Side-chain substitutions in a minibinder against a bacterial DUF3224 protein

The starting design is a 75-residue minibinder that lays two helices, and the loop between them, across the strands of a bacterial DUF3224 domain-containing protein.

Target sequence: MQKLLIVLSTLLFLSSTHTLADHHSASFEARQDRSEMNVTSVEFRDGSTVITAEGQMGEYGKVYVTYELHIDASGTSGLVTGQGRGFIDEETVLSGVFSGIWSREGSIVKMRNFVNISDGSKNLDLISFDGRENTITVDAYIVE

Starting binder: MEDIKVDKSKLTPFERLALETLEEVVDQAEKNGIKEKENSNSGYELFAKALKKASDSDPEFKARIEQLREKIKNI

This is the structural model for those sequences.
């Protein structure tokens, strides 16, 4: 017990002594815990694939999102565009617009998306989707 | 215009990932002529500005982000 508390305090102090970060860079901070969404459709188009999903996403409430994966000459990568809505409560709905990059290796699709949210926040989303599953995972990291 | 070189070993992992992602977006958009839907270029500009503000100690990083903002405006 005592050793665990000392180690934890030391780790917190090391994090706090990152005052040097004022000279180097912004921290790599999560907006919230990893979120999961359920895929509601996959539509194959000429030149793109559209994926829709929904789920509870922490402080964004019930989220509906559309990802459009534009397919480059390789067939396994390209641009991502899309948008979403977060229904937080009866009076509060946030919107998001995003763009980024996708790639697929085997059945695993990964995305890196810059998200601008209507409350003024900005995230870099790291996304993973296994095409054999119904689940998209989202790690949202704070840019602003 | 000549790409500004950044010593990526001096960036944090997050700065490096964000920079590389922004570079890939610009490359894909220029190659394929695909634009973001509805004012998406302004979205990238806001991200680039936030990244520059977050990185106080790396003038090469800030200059490269600014260069990529200019490329986005011209897509």
């Amino acid at each position: 017990m005592q050793k665990l508390l000392i180690v934890l305090s030391t780790l917190l102090f090391l994090s706090s002594t990152h005052t040097l970060a004022d000279h180097h860079s912004a921290s790599f901070e999560a907006r919230q815990d990893r979120s999961e969404m359920n895929v509601t459709s996959v539509e194959f188009r000429d030149g793109s694939t559209v994926i829709t999903a929904e789920g509870q996403m922490g402080e964004y409430g019930k989220v509906y999102v559309t990802y459009e994966l534009h397919i480059d000459a390789s067939g396994t990568s390209g641009l991502v565009t899309g948008q979403g809505r977060g229904f937080i409560d009866e009076e509060t709905v946030l919107s998001g617009v995003f763009s980024g990059i996708w790639s697929r290796e085997g059945s695993i699709v990964k995305m890196r998306n810059f998200v601008n949210i209507s409350d003024g926040s900005k995230n870099l989303d790291l996304i993973s989707f296994d095409g054999r599953e119904n689940t998209i995972t989202v790690d949202a990291y704070i840019v602003e | 215009m000549e790409d500004i070189k950044v010593d990526k070993s001096k960036l944090t992992p997050f700065e490096r990932l964000a920079l590389e992602t922004l570079e890939e977006v610009v490359d894909q958009a220029e190659k394929n002529g695909i634009k973001e839907k509805e004012n998406s270029n302004s979205g990238y500009e806001l991200f680039a500005k936030a990244l520059k503000k977050a990185s106080d100690s790396d003038p090469e990083f800030k200059a490269r982000i600014e260069q990529l903002r200019e490329k986005i405006k011209n897509i």

Every structure here, and every gain, loss or tie, is computed rather than measured.

Along binder helix 1, F14 and L17 meet target F28 and L124, T21 and L22 lie against target F114, and V25 and Q28 cover target L79 and I101. Helix 2 runs past target S99, N116, K122 and V143. Residues belong to the binder unless marked as the target's. Each variant is compared with the current lead, initially this starting design.

1. Q: Q28, in helix 1, hydrogen-bonds to target D72 and rests against target G78, L79 and I101. Is Q28→A predicted to help or harm binding? A: Neither, really, so the lead stays. Alanine touches only target L79, which suggests that glutamine's hydrogen bond and longer reach add little on balance.

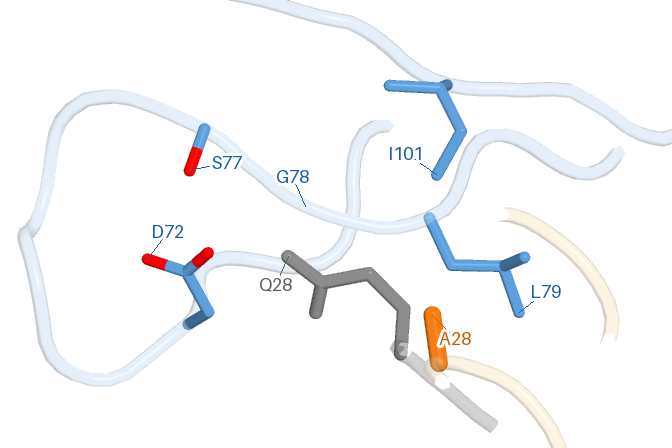
Q28→A, with the old side chain in gray, the new one in orange, and target D72, G78, L79 and I101 in blue. Only one of the repeated predictions is pictured each time, with dashes for its possible hydrogen bonds; the discussion ignores those that don't recur across predictions.

2. Q: Q28→L replaces that same partner of target D72. What is its predicted effect on binding? A: Negative, and Q28 remains. Leucine reaches target D72, G78 and L79 without the hydrogen bond, the binder shifts, and L22 loses target F114. Since alanine also lacks that bond, the likelier problem is a bulky, branched hydrocarbon beside a charged aspartate.

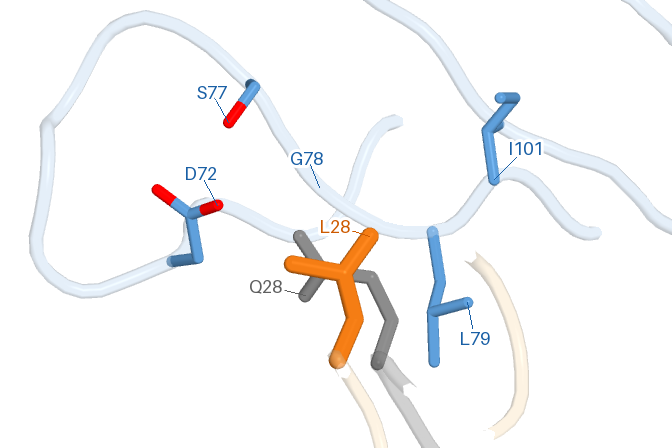
Q28→L beside target D72, G78, L79 and I101.

3. Q: F47, in helix 2, lies against target F114 and V143. How does F47→A affect recognition of the target? A: Predicted recognition improves greatly, and this variant becomes the current lead. Alanine keeps the contact with target F114 and gives up target V143, while N32 now meets target D72. The aromatic ring may have been too large for this space, keeping the binder from settling.

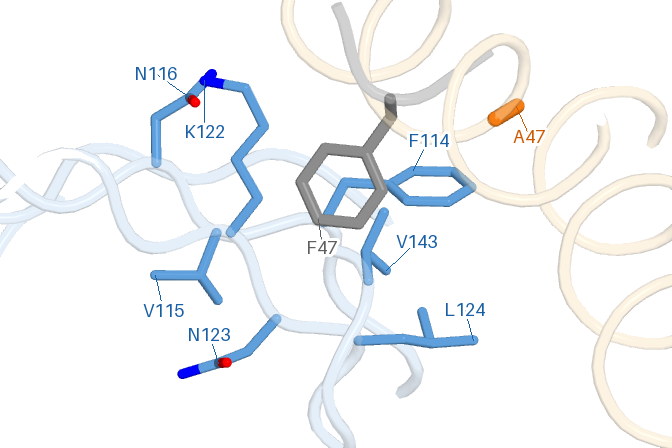
F47→A among target F114, N116, L124 and V143.

4. Q: E24, in helix 1, touches target I101 and forms a salt bridge with target R112. How would you characterise E24→G? A: Neutral: modelled binding is about the same, and the lead is unchanged. Glycine only grazes target I101, the salt bridge goes, and N32 loses target D72. The charge pair seems dispensable, perhaps because water competes well for both partners.

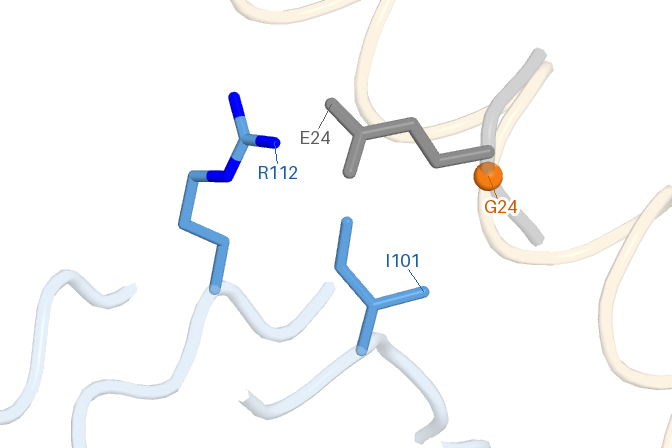
E24→G with target I101 and R112.

5. Q: F14, in helix 1, sits among target F28, L124, Y141 and V143. If I order F14→D, should I expect better or worse binding than the current lead? A: Far worse; predicted binding drops sharply, so F14 stays. Aspartate hydrogen-bonds to target H24 and the backbone of target F28, but leaves the rest of the cluster, and L17 loses target F28. The new polar bonds apparently cannot replace a ring that covers a hydrophobic patch.

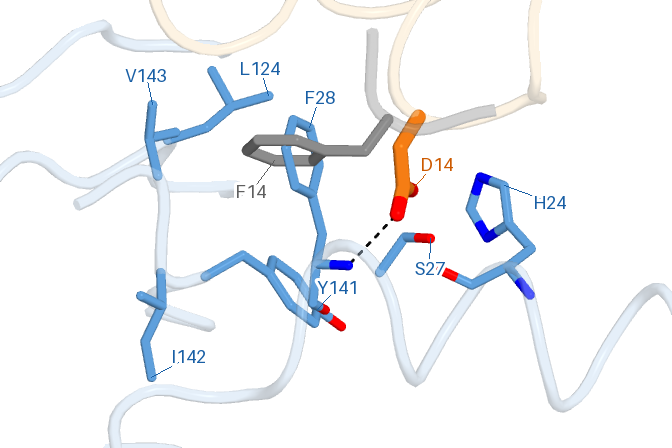
F14→D with target H24, F28, L124, Y141 and V143.

6. Q: P13, early in helix 1, only brushes target S27 and F28. Plainly, does P13→W help or harm predicted binding? A: It harms it badly and is set aside. Tryptophan reaches target Y141, but L17 parts from target F28 and N32 from target D72. The large ring may disturb its neighbours' fit, and proline may also help define the start of the helix.

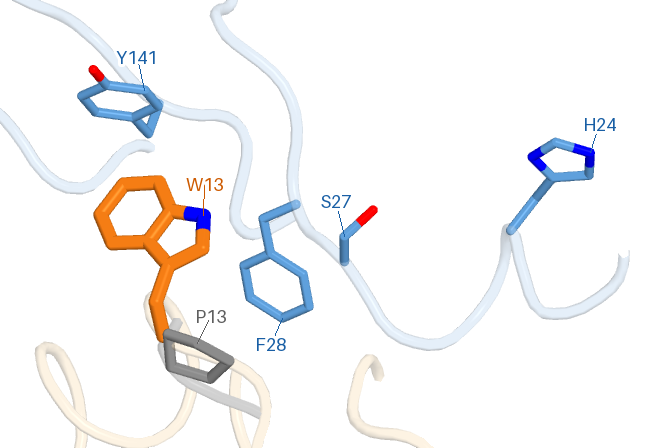
P13→W near target H24, S27, F28 and Y141.

7. Q: V25, in helix 1, nestles against target L79, G100 and I101. In brief, what is the computed effect of V25→Q on binding? A: Strongly negative, so V25 is kept. Glutamine touches the same residues, and E36 gains a hydrogen bond to target S99, but L22 loses target F114. A long side chain with a polar amide probably fits poorly in this close, largely nonpolar spot.

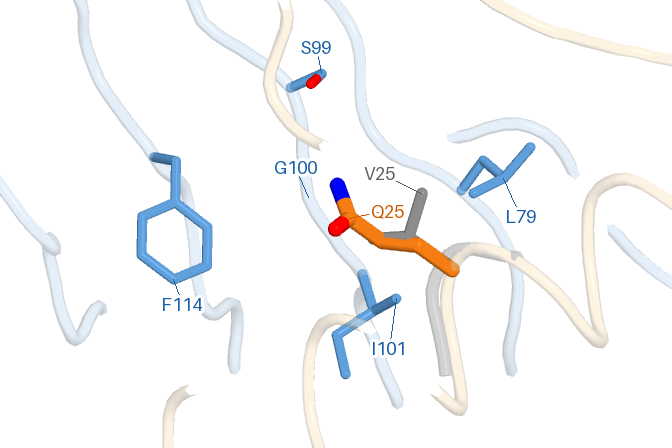
V25→Q with target L79, S99, G100, I101 and F114.

8. Q: I34, in the connecting loop, leans on target H70 and L79. What does I34→T do to recognition? A: Predicted recognition looks essentially the same, and the lead holds. Threonine makes no lasting contact with the target, while P13 picks up target F28. The isoleucine's contacts therefore appear to be peripheral.

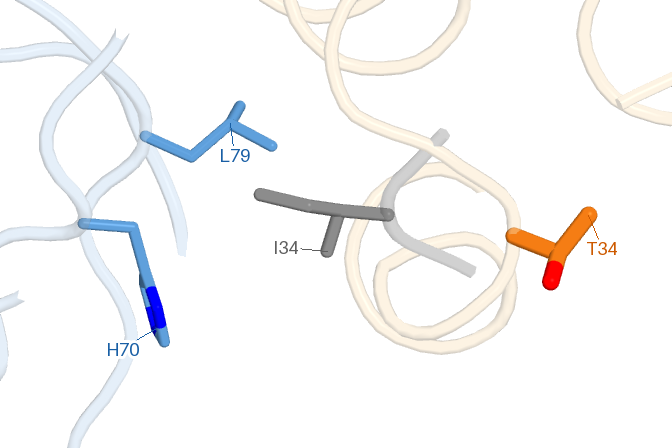
I34→T beside target H70 and L79.

9. Q: N32, in helix 1, touches target D72 in the current lead. How would you describe the effect of N32→Y? A: Neutral: predicted binding hardly moves, and N32 stays. Tyrosine still meets target D72 and adds a hydrogen bond to the backbone of target A73, while E36 bonds to target S99. These bonds may do little more than replace ones made with water.

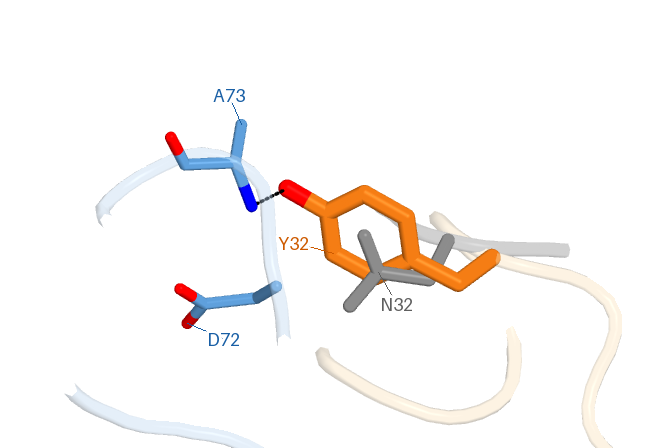
N32→Y with target D72 and A73.

10. Q: E24→V replaces the glutamate that pairs with target R112 and touches target I101. Is this variant expected to bind better or worse than the current lead? A: Worse; predicted binding drops, and E24 remains. Valine keeps target I101, which T21 now also touches, but the salt bridge and the contact between N32 and target D72 disappear. Glycine loses both without penalty, so the cause may be valine's branched shape fitting awkwardly at this helical site.

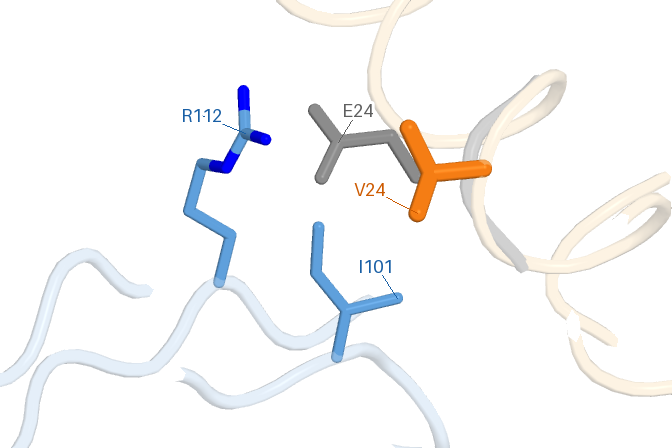
E24→V with target I101 and R112.

11. Q: V25→T alters the side chain that covers target L79, G100 and I101. Does it help or harm modelled binding? A: Neither, really, so the lead keeps valine. Threonine holds only target G100, A29 takes up target L79, and N32 loses target D72. Threonine is polar but shaped much like valine, so the contrast with glutamine suggests that compactness matters most here.

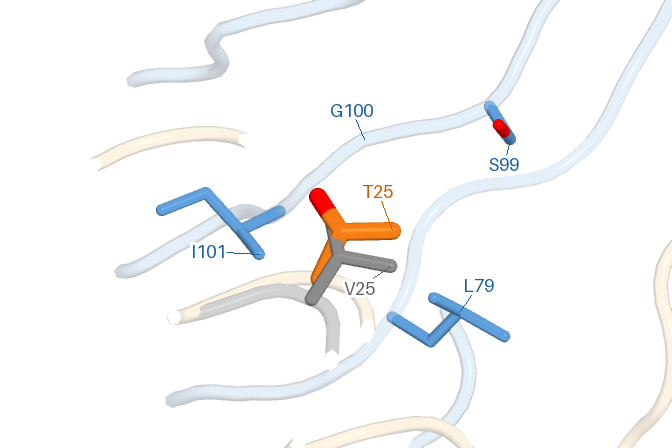
V25→T against target L79, S99, G100 and I101.

12. Q: A18, in helix 1, makes only glancing contact with target F114 and L124. In short, what is the predicted effect of A18→G on binding? A: Strongly negative, and A18 stays. Glycine's own contacts are similarly faint, but the binder changes position and L46 trades target F114 and V115 for target N116. Alanine favours a helix far more than glycine does, so its methyl group may support the shape that positions other residues.

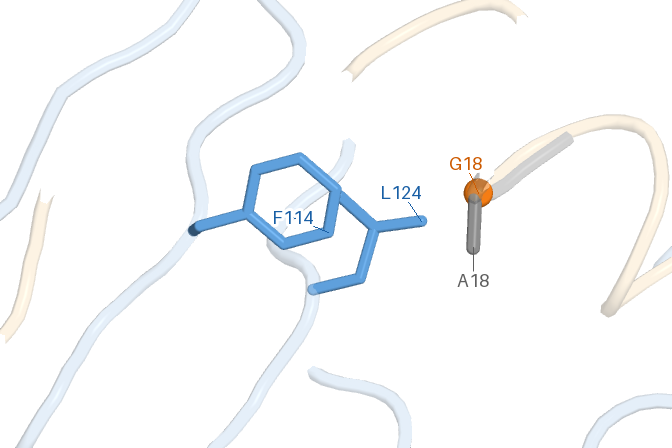
A18→G near target F114 and L124.

13. Q: L46, in helix 2, contacts target F114, V115 and K122 in the current lead. How does L46→V affect recognition? A: Predicted recognition improves, making F47→A/L46→V the current lead. Valine meets target F114, N116, K122 and V143, and both K49 and A50 gain contact with target V143. As at position 47, a smaller side chain seems to let helix 2 sit more snugly on the strands.

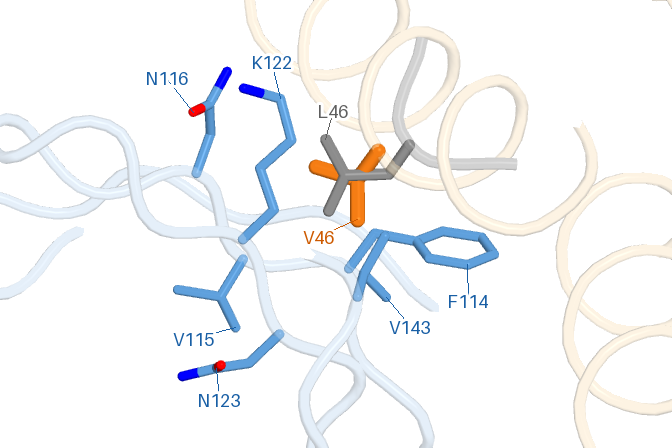
L46→V among target F114, V115, N116, K122 and V143.

14. Q: S40, in helix 2, scarcely reaches target S99. How would you characterise S40→L? A: Favourable: computed binding improves, and the substitution joins the current lead. Leucine rests on target L79, and the backbone of F14 gains a hydrogen bond to target S27. The added hydrophobic contact probably outweighs any repulsion from E36, which now lies near the similarly charged target E68.

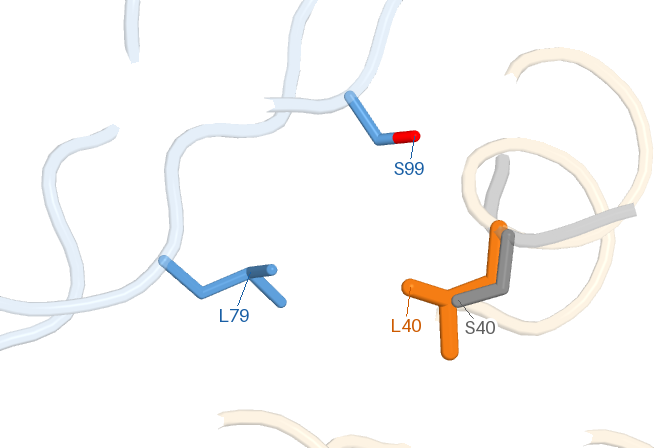
S40→L with target L79 and S99.

15. Q: N39, in helix 2, touches target T81, hydrogen-bonds to the backbones of target G82 and F98, and bonds through its own backbone to target S99. If I order N39→S, should I expect better or worse binding? A: Neither; the prediction is about the same, and the lead stands. Serine keeps all of these except the bond to target G82. Elsewhere, gains such as S42 meeting target V97 may offset losses such as F14 leaving target S27.

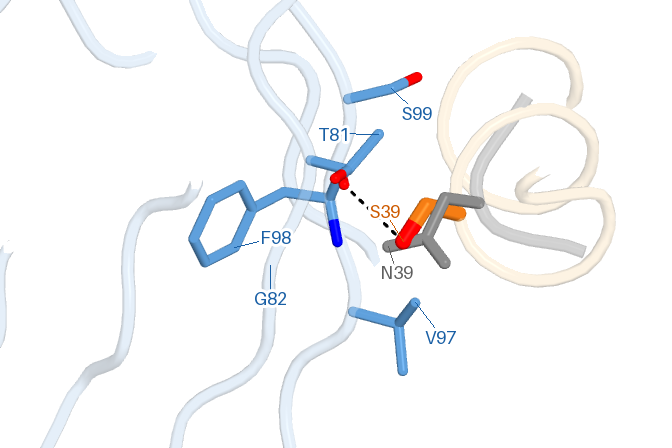
N39→S with target T81, G82, V97, F98 and S99.

16. Q: N39→L removes the amide that bonds to the backbones of target G82 and F98. Does it help or harm predicted binding? A: Neither, really, and N39 is retained. Leucine lies against target T81 and V97, and its backbone still bonds to target S99. Nonpolar contact may stand in for the lost bonds, or the backbone bond shared by asparagine, serine and leucine may be what matters.

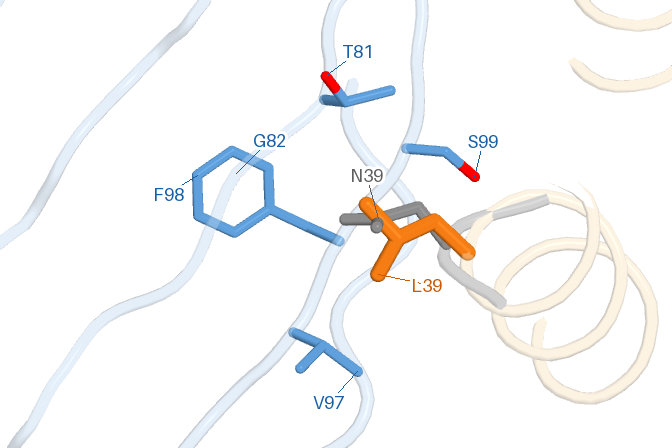
N39→L with target T81, G82, V97, F98 and S99.

The best design of the series is S40→L/L46→V/F47→A, with all its substitutions in helix 2. It ranks far above the start, and its interface is predicted with confidence.

Final binder: MEDIKVDKSKLTPFERLALETLEEVVDQAEKNGIKEKENLNSGYEVAAKALKKASDSDPEFKARIEQLREKIKNI

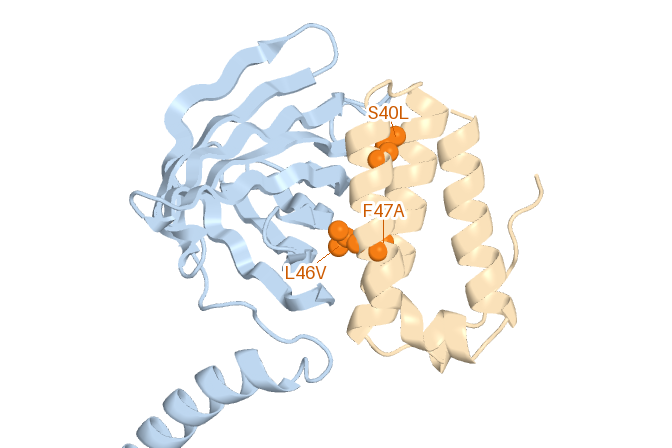
The whole final complex, with the target in pale blue, the binder in pale orange and the side chains from S40→L/L46→V/F47→A as orange spheres.

What does this target want from a binder? The predictions favour nonpolar side chains sized to fit its strands. On helix 1, that means a large hydrophobic residue like F14 among target F28, L124, Y141 and V143, a compact valine or threonine at 25 over target G100, and P13 and A18 left in place despite their light contacts. On helix 2, they favour leucine at 40 to reach target L79, with the smaller valine at 46 and alanine at 47 beside target F114.

Polar side-chain contacts at 24, 28 and 39 appear negotiable, as does the loop contact at 34, and an extra hydrogen bond at 32 brings no clear gain. The choices to avoid, by these predictions, are aspartate at 14, glutamine at 25, glycine at 18, valine at 24, leucine at 28, and bulky rings at 13 or 47.